Student: How does a binder grip a mostly helical patch of the phosphate regulon regulator PhoB, where greasy side chains lie among polar and charged ones?

The target is: MGETKKKILLVEDDPSIRMAVEENLTFAGYEAVSCGDGREGMRLATEAKPDLILLDIMLPGMSGYEICRKLRDAGQAVPVIMLTARQEEFDKLHGFEMGADDYVTKPFSIQELLARIKAVLLRGRGRTGVKAYRFANCVLDMESRILQRDGKEVTLTRTEFELLAYFCANDGKALSRDQVMNDVWGTEYYGTQRSLDSFVANLRNKIERKAGKPEHILTVHGVGYKFVGSSAS

The starting 87-residue minibinder is: EEESEHERLALKHVFEANGKIFKILAFRVLGEDIYSVRIYVYDENGKLLKKYVLQLPKNKEFLLMFLKRFYKRFYNVDLDVSKLKVR

The predicted pose of the binder on its target:
Amino acid sequence: MGETKKKILLVEDDPSIRMAVEENLTFAGYEAVSCGDGREGMRLATEAKPDLILLDIMLPGMSGYEICRKLRDAGQAVPVIMLTARQEEFDKLHGFEMGADDYVTKPFSIQELLARIKAVLLRGRGRTGVKAYRFANCVLDMESRILQRDGKEVTLTRTEFELLAYFCANDGKALSRDQVMNDVWGTEYYGTQRSLDSFVANLRNKIERKAGKPEHILTVHGVGYKFVGSSAS
Amino acid sequence: EEESEHERLALKHVFEANGKIFKILAFRVLGEDIYSVRIYVYDENGKLLKKYVLQLPKNKEFLLMFLKRFYKRFYNVDLDVSKLKVR
């Protein structure tokens, strides 16, 4: 009758850190599942059907980067927060372009980690009762959380879906990067504005006829972004 | 240092088991809802063997149960937490 607990998969090879993070997740009201090996992490990501994955990039077996890519290649949109030693390492590996929803640098504050988990899981709550957004040859179904382009399903990550829905809900408005970050990622987001630009590039590749000549997600120089829907569908 | 400008000592416990000396420090972290927990493991001669730095929820009973499970899992020690006083 109440909510079922969200299931968080943690893939972290240090057993004491793994135990401590599991305890914090449990205390916060989540169901925690964990492992210390990348191959087991990939198996659990598929079989345990987690609602969110915390994924160390550097793992024995299969790297967290490989796991994230394989999940996205298989069409799985489960939210992924990468745990990385440095932001530069995450950027070099093109983490957001490969489908990660967020990252946290090690050593991390557990409060920061829990805040990012909550933010990722709660994105889109409080939106109006809009059932679908339609623009050009696309339909964004808010109930099923599926994007169709020319009638064919296009996989969006959790964050890509929320960002696109946010843009559609603000059709015609010039939106600053800070406004978009605050409204989609929340006020406790610690990432750079480069993160937003990467997600916009991903969306453009998925919805624009030509990503380099966008017709829908437009750059407003000196301001941020503007979404322009179609008046005819 | 055991305390800092942003940390206040909440628990200190030292005990001996299985030929090792264990030291537990837990700090309330000002402005955060956590305990910062440090666990030191020494051999019988006082040589540091292992140090853990962990963050746990700011809840006394949760901290104590974590410590009980931690020592059982990693050192096969049955830590009696009933007499530990967390400030």

Tutor: It has to cover the greasy groups without leaving polar ones buried and unpaired. Every structure and binding effect here is a computer prediction, not a measurement.

Student: Binder Phe70, in a helix, rests against target Met19. What does F70L do?

Tutor: The mutant is a poorer predicted binder, so Phe70 stays. No reliable pose emerges, but leucine may be too small to cover the methionine.

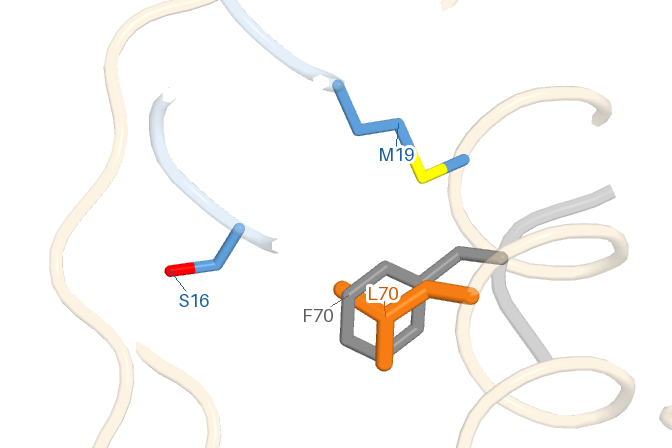
F70L is shown near Ser16 and Met19, with the old side chain gray, the new one orange and target residues blue. Each close-up shows one of several predicted models, with close polar atoms joined by dashes; the description keeps to bonds found in a majority of the models.

Student: Binder strand residue Leu54 touches target Ser16 and Ala20, while helical Phe66 covers target Met19, Ala20 and Glu23. What about L54R/F66L?

Tutor: The modelled interface deteriorates sharply, leaving the pose uncertain. Burying a charge or losing a ring could each be responsible.

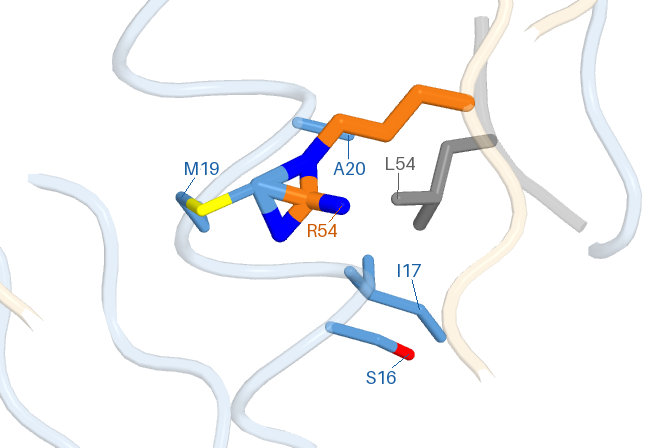
L54R is shown with target Ser16, Ile17, Met19 and Ala20.

Student: Binder Gln55 hydrogen-bonds to the target backbone at Phe108 and Ile110, touches Ser109 and Ile110, and bonds through its own backbone to target Asn24. And Q55E?

Tutor: It is predicted to bind worse, with no dependable placement. Glutamate lacks the amide's hydrogen-bond donor, which probably matters beside the target backbone.

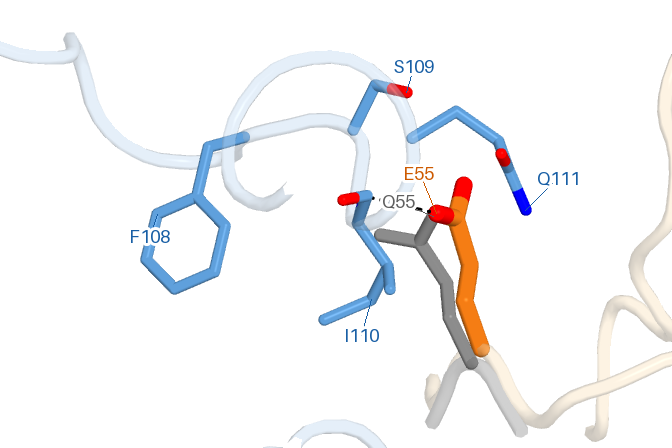
Q55E appears with target Phe108, Ser109, Ile110 and Gln111.

Student: F62V shrinks a binder helix residue lying against target Glu23 and Phe27. What happens?

Tutor: The modelled interface improves, and this becomes the working design. Valine keeps both partners, and binder Leu56 now reaches Glu23, perhaps because the smaller neighbour lets it settle closer.

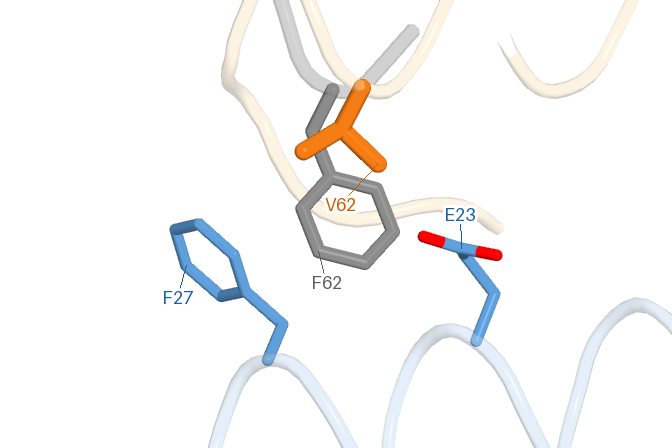
F62V is shown beside target Glu23 and Phe27.

Student: Binder Pro57, on the strand, touches target Glu23, Asn24 and Phe27. How does P57L fare?

Tutor: It is predicted to be harmful, so proline stays. Leucine reaches target Leu114 and makes a backbone hydrogen bond to Asn24, but leaves Glu23, and binder Gln55 loses its bond to Phe108. In this setting, the losses may outweigh the gains.

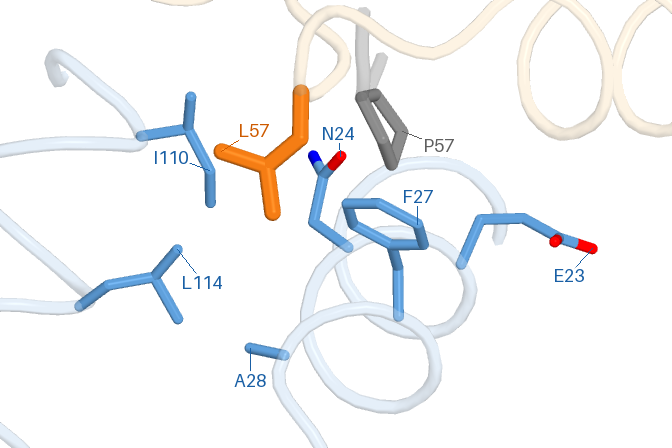
P57L appears among target Glu23, Asn24, Phe27, Ala28, Ile110 and Leu114.

Student: Binder Ile34 grazes target Gln111, and Val62 meets target Glu23 and Phe27. What of I34V/V62F?

Tutor: That mutant is a far poorer predicted binder and cannot be placed reliably. It undoes a helpful change, though trimming Ile34 may contribute too.

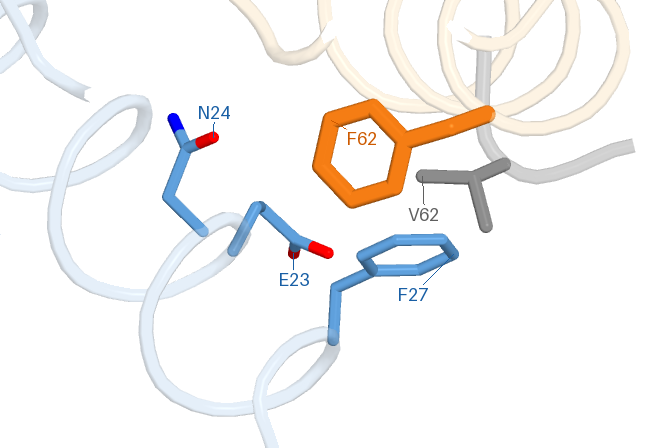
V62F is shown with target Glu23, Asn24 and Phe27.

Student: F66R puts arginine where the binder's ring covers target Met19, Ala20 and Glu23. What follows?

Tutor: It is predicted to bind far worse, with no trustworthy pose. Although arginine could pair with glutamate, this spot probably needs a nonpolar cover.

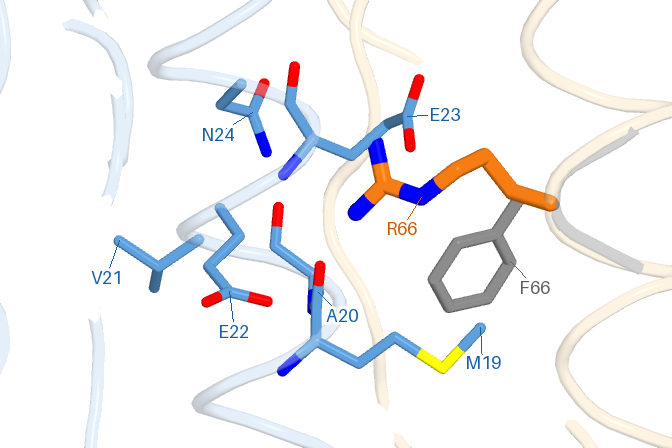
F66R is laid onto the earlier design's pose, beside target Met19 through Asn24.

Student: Binder Leu56 contacts target Ala20 and Glu23. Does L56I matter?

Tutor: It is predicted to be helpful and joins the working design. Isoleucine keeps only Ala20, so contacts don't explain the gain. Its branching near the backbone may suit the strand.

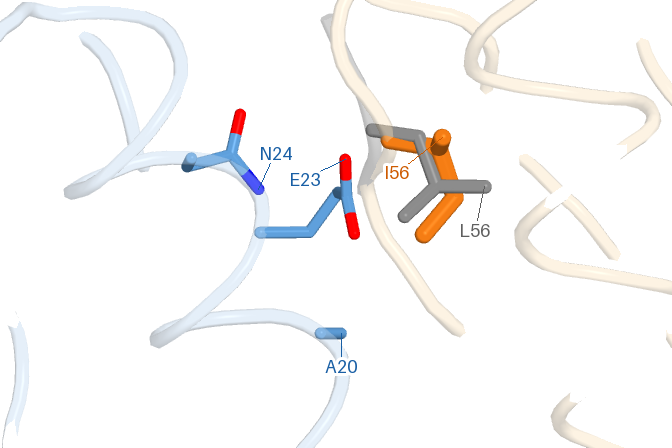
L56I appears near target Ala20, Glu23 and Asn24.

Student: Binder Pro57 and Val62 both touch target Glu23 and Phe27, and the proline also meets Asn24. What does P57L/V62F do now?

Tutor: The modelled interface improves, and both changes are kept. Leu57 bonds through its backbone to target Asn24 and reaches Leu114, Phe62 adds Asn24, and binder Asp33 and Ile34 engage target Gln111. Binder Gln55, Ile56 and Arg69 lose target Phe108, Ala20 and Met19, respectively. Neither new residue was favored earlier, so they may depend on each other or on Ile56.

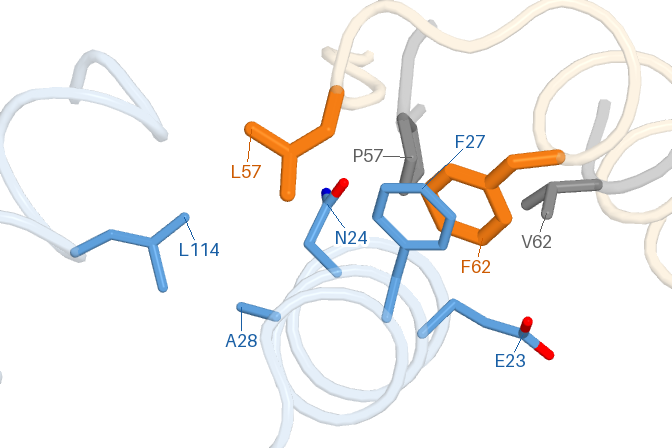
P57L/V62F is shown with target Glu23, Asn24, Phe27, Ala28 and Leu114.

Student: Binder Tyr52 leans on target Ser16, and Leu57 on target Asn24, Phe27 and Leu114. How about Y52H/L57A?

Tutor: This is a poorer predicted binder. Histidine only brushes Ser16, while alanine keeps the backbone bond but packs against Phe27 alone. Either loss of packing could account for it.

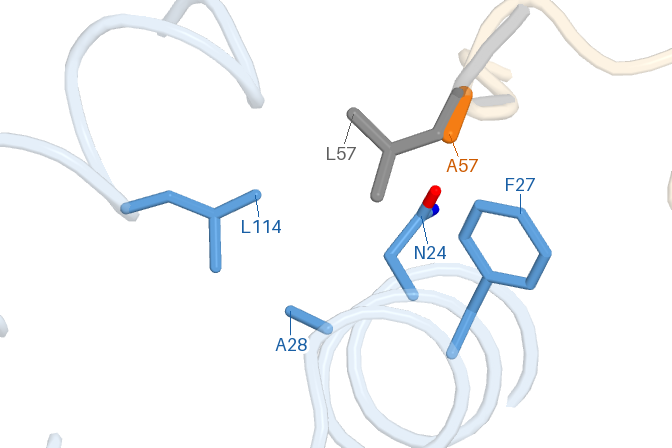
L57A appears with target Asn24, Phe27, Ala28 and Leu114.

Student: Binder Ile56 now just skims target Asn24. What if I56L reverses it?

Tutor: The reversal is predicted to be harmless, though Ile56 stays. Leucine skims Asn24 too, and binder Leu57 stops packing against it. The choice of isomer seems less important in this setting.

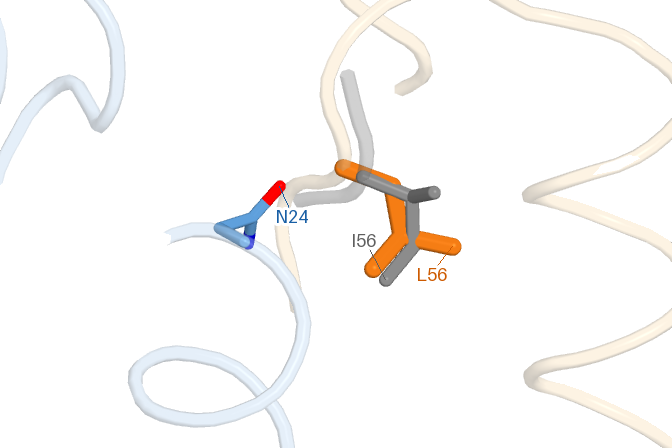
I56L is shown beside target Asn24.

Student: Binder loop residue Asp33 makes a backbone hydrogen bond to target Gln111. And D33L?

Tutor: Predicted binding is about the same, and Asp33 remains. The bond survives, presumably because it needs no particular side chain.

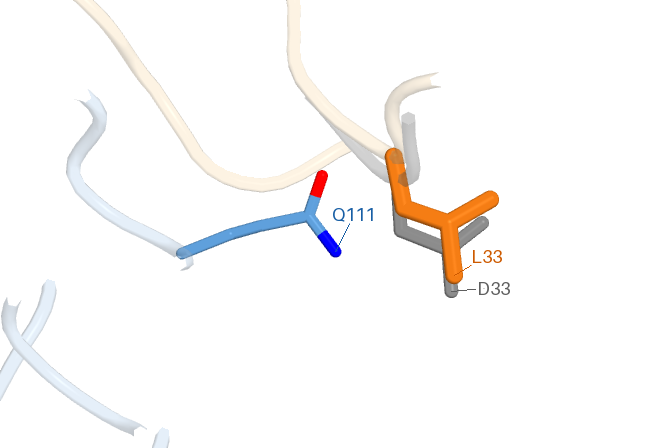
D33L appears next to target Gln111.

Student: Binder Gln55 bonds to target Asn24 and Ile110, while Leu57 meets target Asn24, Phe27 and Leu114. What comes of Q55Y/L57F?

Tutor: The modelled interface deteriorates greatly. Both backbone bonds to Asn24 persist and phenylalanine adds target Ala28, but tyrosine loses Ile110, and binder Ile34 leaves Gln111. Losing the amide is a plausible cause, though the changes aren't separated.

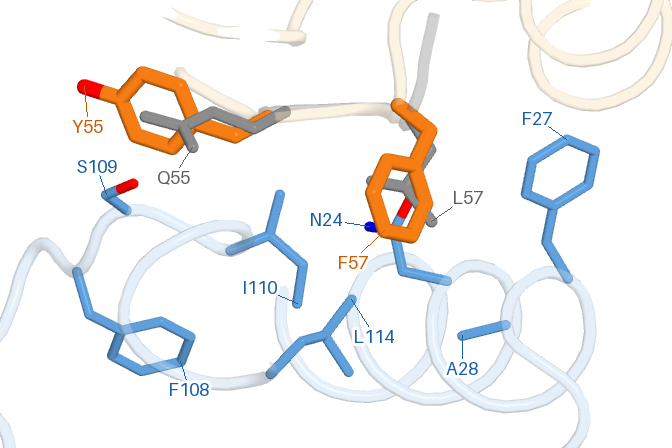
Q55Y/L57F is shown among target Asn24, Phe27, Ala28, Phe108, Ser109, Ile110 and Leu114.

Student: Binder Glu32, in the loop, rests on target Gln111. What does E32Q do?

Tutor: It is predicted to be neutral and isn't adopted. Glutamine only grazes target Ser109 and Gln111, suggesting that neither the charge nor the contact matters much.

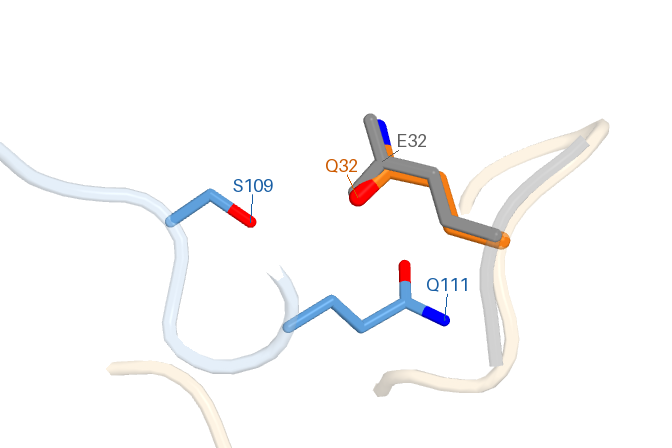
E32Q appears with target Ser109 and Gln111.

Student: Binder Phe62 spans target Glu23, Asn24 and Phe27. How does F62M compare?

Tutor: The mutant is predicted to bind worse. Methionine keeps those partners, binder Leu54 gains target Ile17, and Gln55 regains target Phe108, so the contacts offer no explanation. Methionine's flexibility may be a cost.

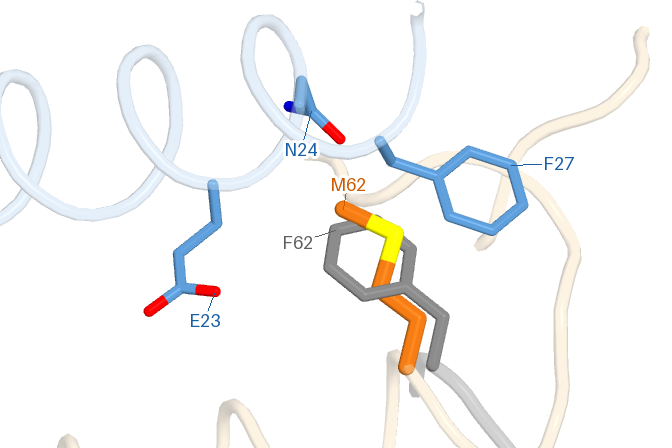
F62M is shown against target Glu23, Asn24 and Phe27.

Student: And E32L, at the binder glutamate touching target Gln111?

Tutor: Predicted to be harmless, it leaves the working design as it is. Leucine touches Gln111 and binder Gln55 recovers its bond to target Phe108, apparently without net benefit.

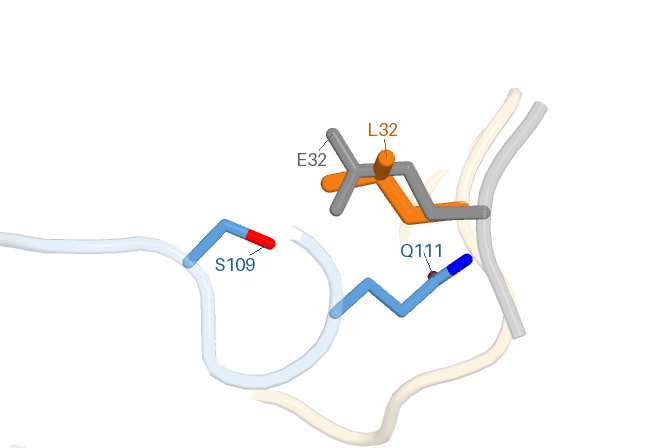
E32L appears beside target Ser109 and Gln111.

Student: Which design is best overall?

Tutor: The one carrying L56I/P57L, with Phe62 restored. It is a far better predicted binder than the start, and its interface is modelled with confidence.

Its sequence is: EEESEHERLALKHVFEANGKIFKILAFRVLGEDIYSVRIYVYDENGKLLKKYVLQILKNKEFLLMFLKRFYKRFYNVDLDVSKLKVR

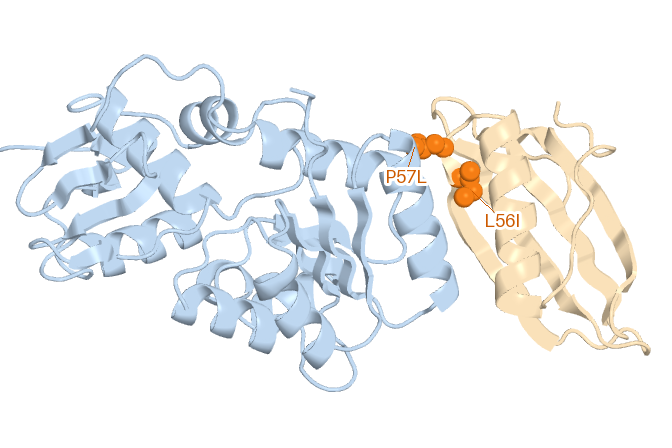
The final complex shows the target in pale blue and the binder in pale orange, with the L56I/P57L side chains as orange spheres.

Student: So what does this target want from a binder?

Tutor: The predictions favor nonpolar cover over target Ser16, Met19 and Ala20, supplied by binder Leu54, Phe66 and Phe70. Binder Phe74 joins that patch and Arg69 forms a salt bridge with target Glu23, though neither is varied.

Along the strand, they favor backbone bonds from binder positions 55 and 57 to target Asn24, with glutamine at 55 reaching the target backbone at Ile110. Around target Phe27 they favor binder Leu57 and Phe62 together, although valine does better at 62 in the starting setting.

Binder loop positions 32 and 33 look tolerant. The predictions argue against charge at 55 or 66, leucine at 70 and methionine at 62, and for judging each change alongside its neighbours.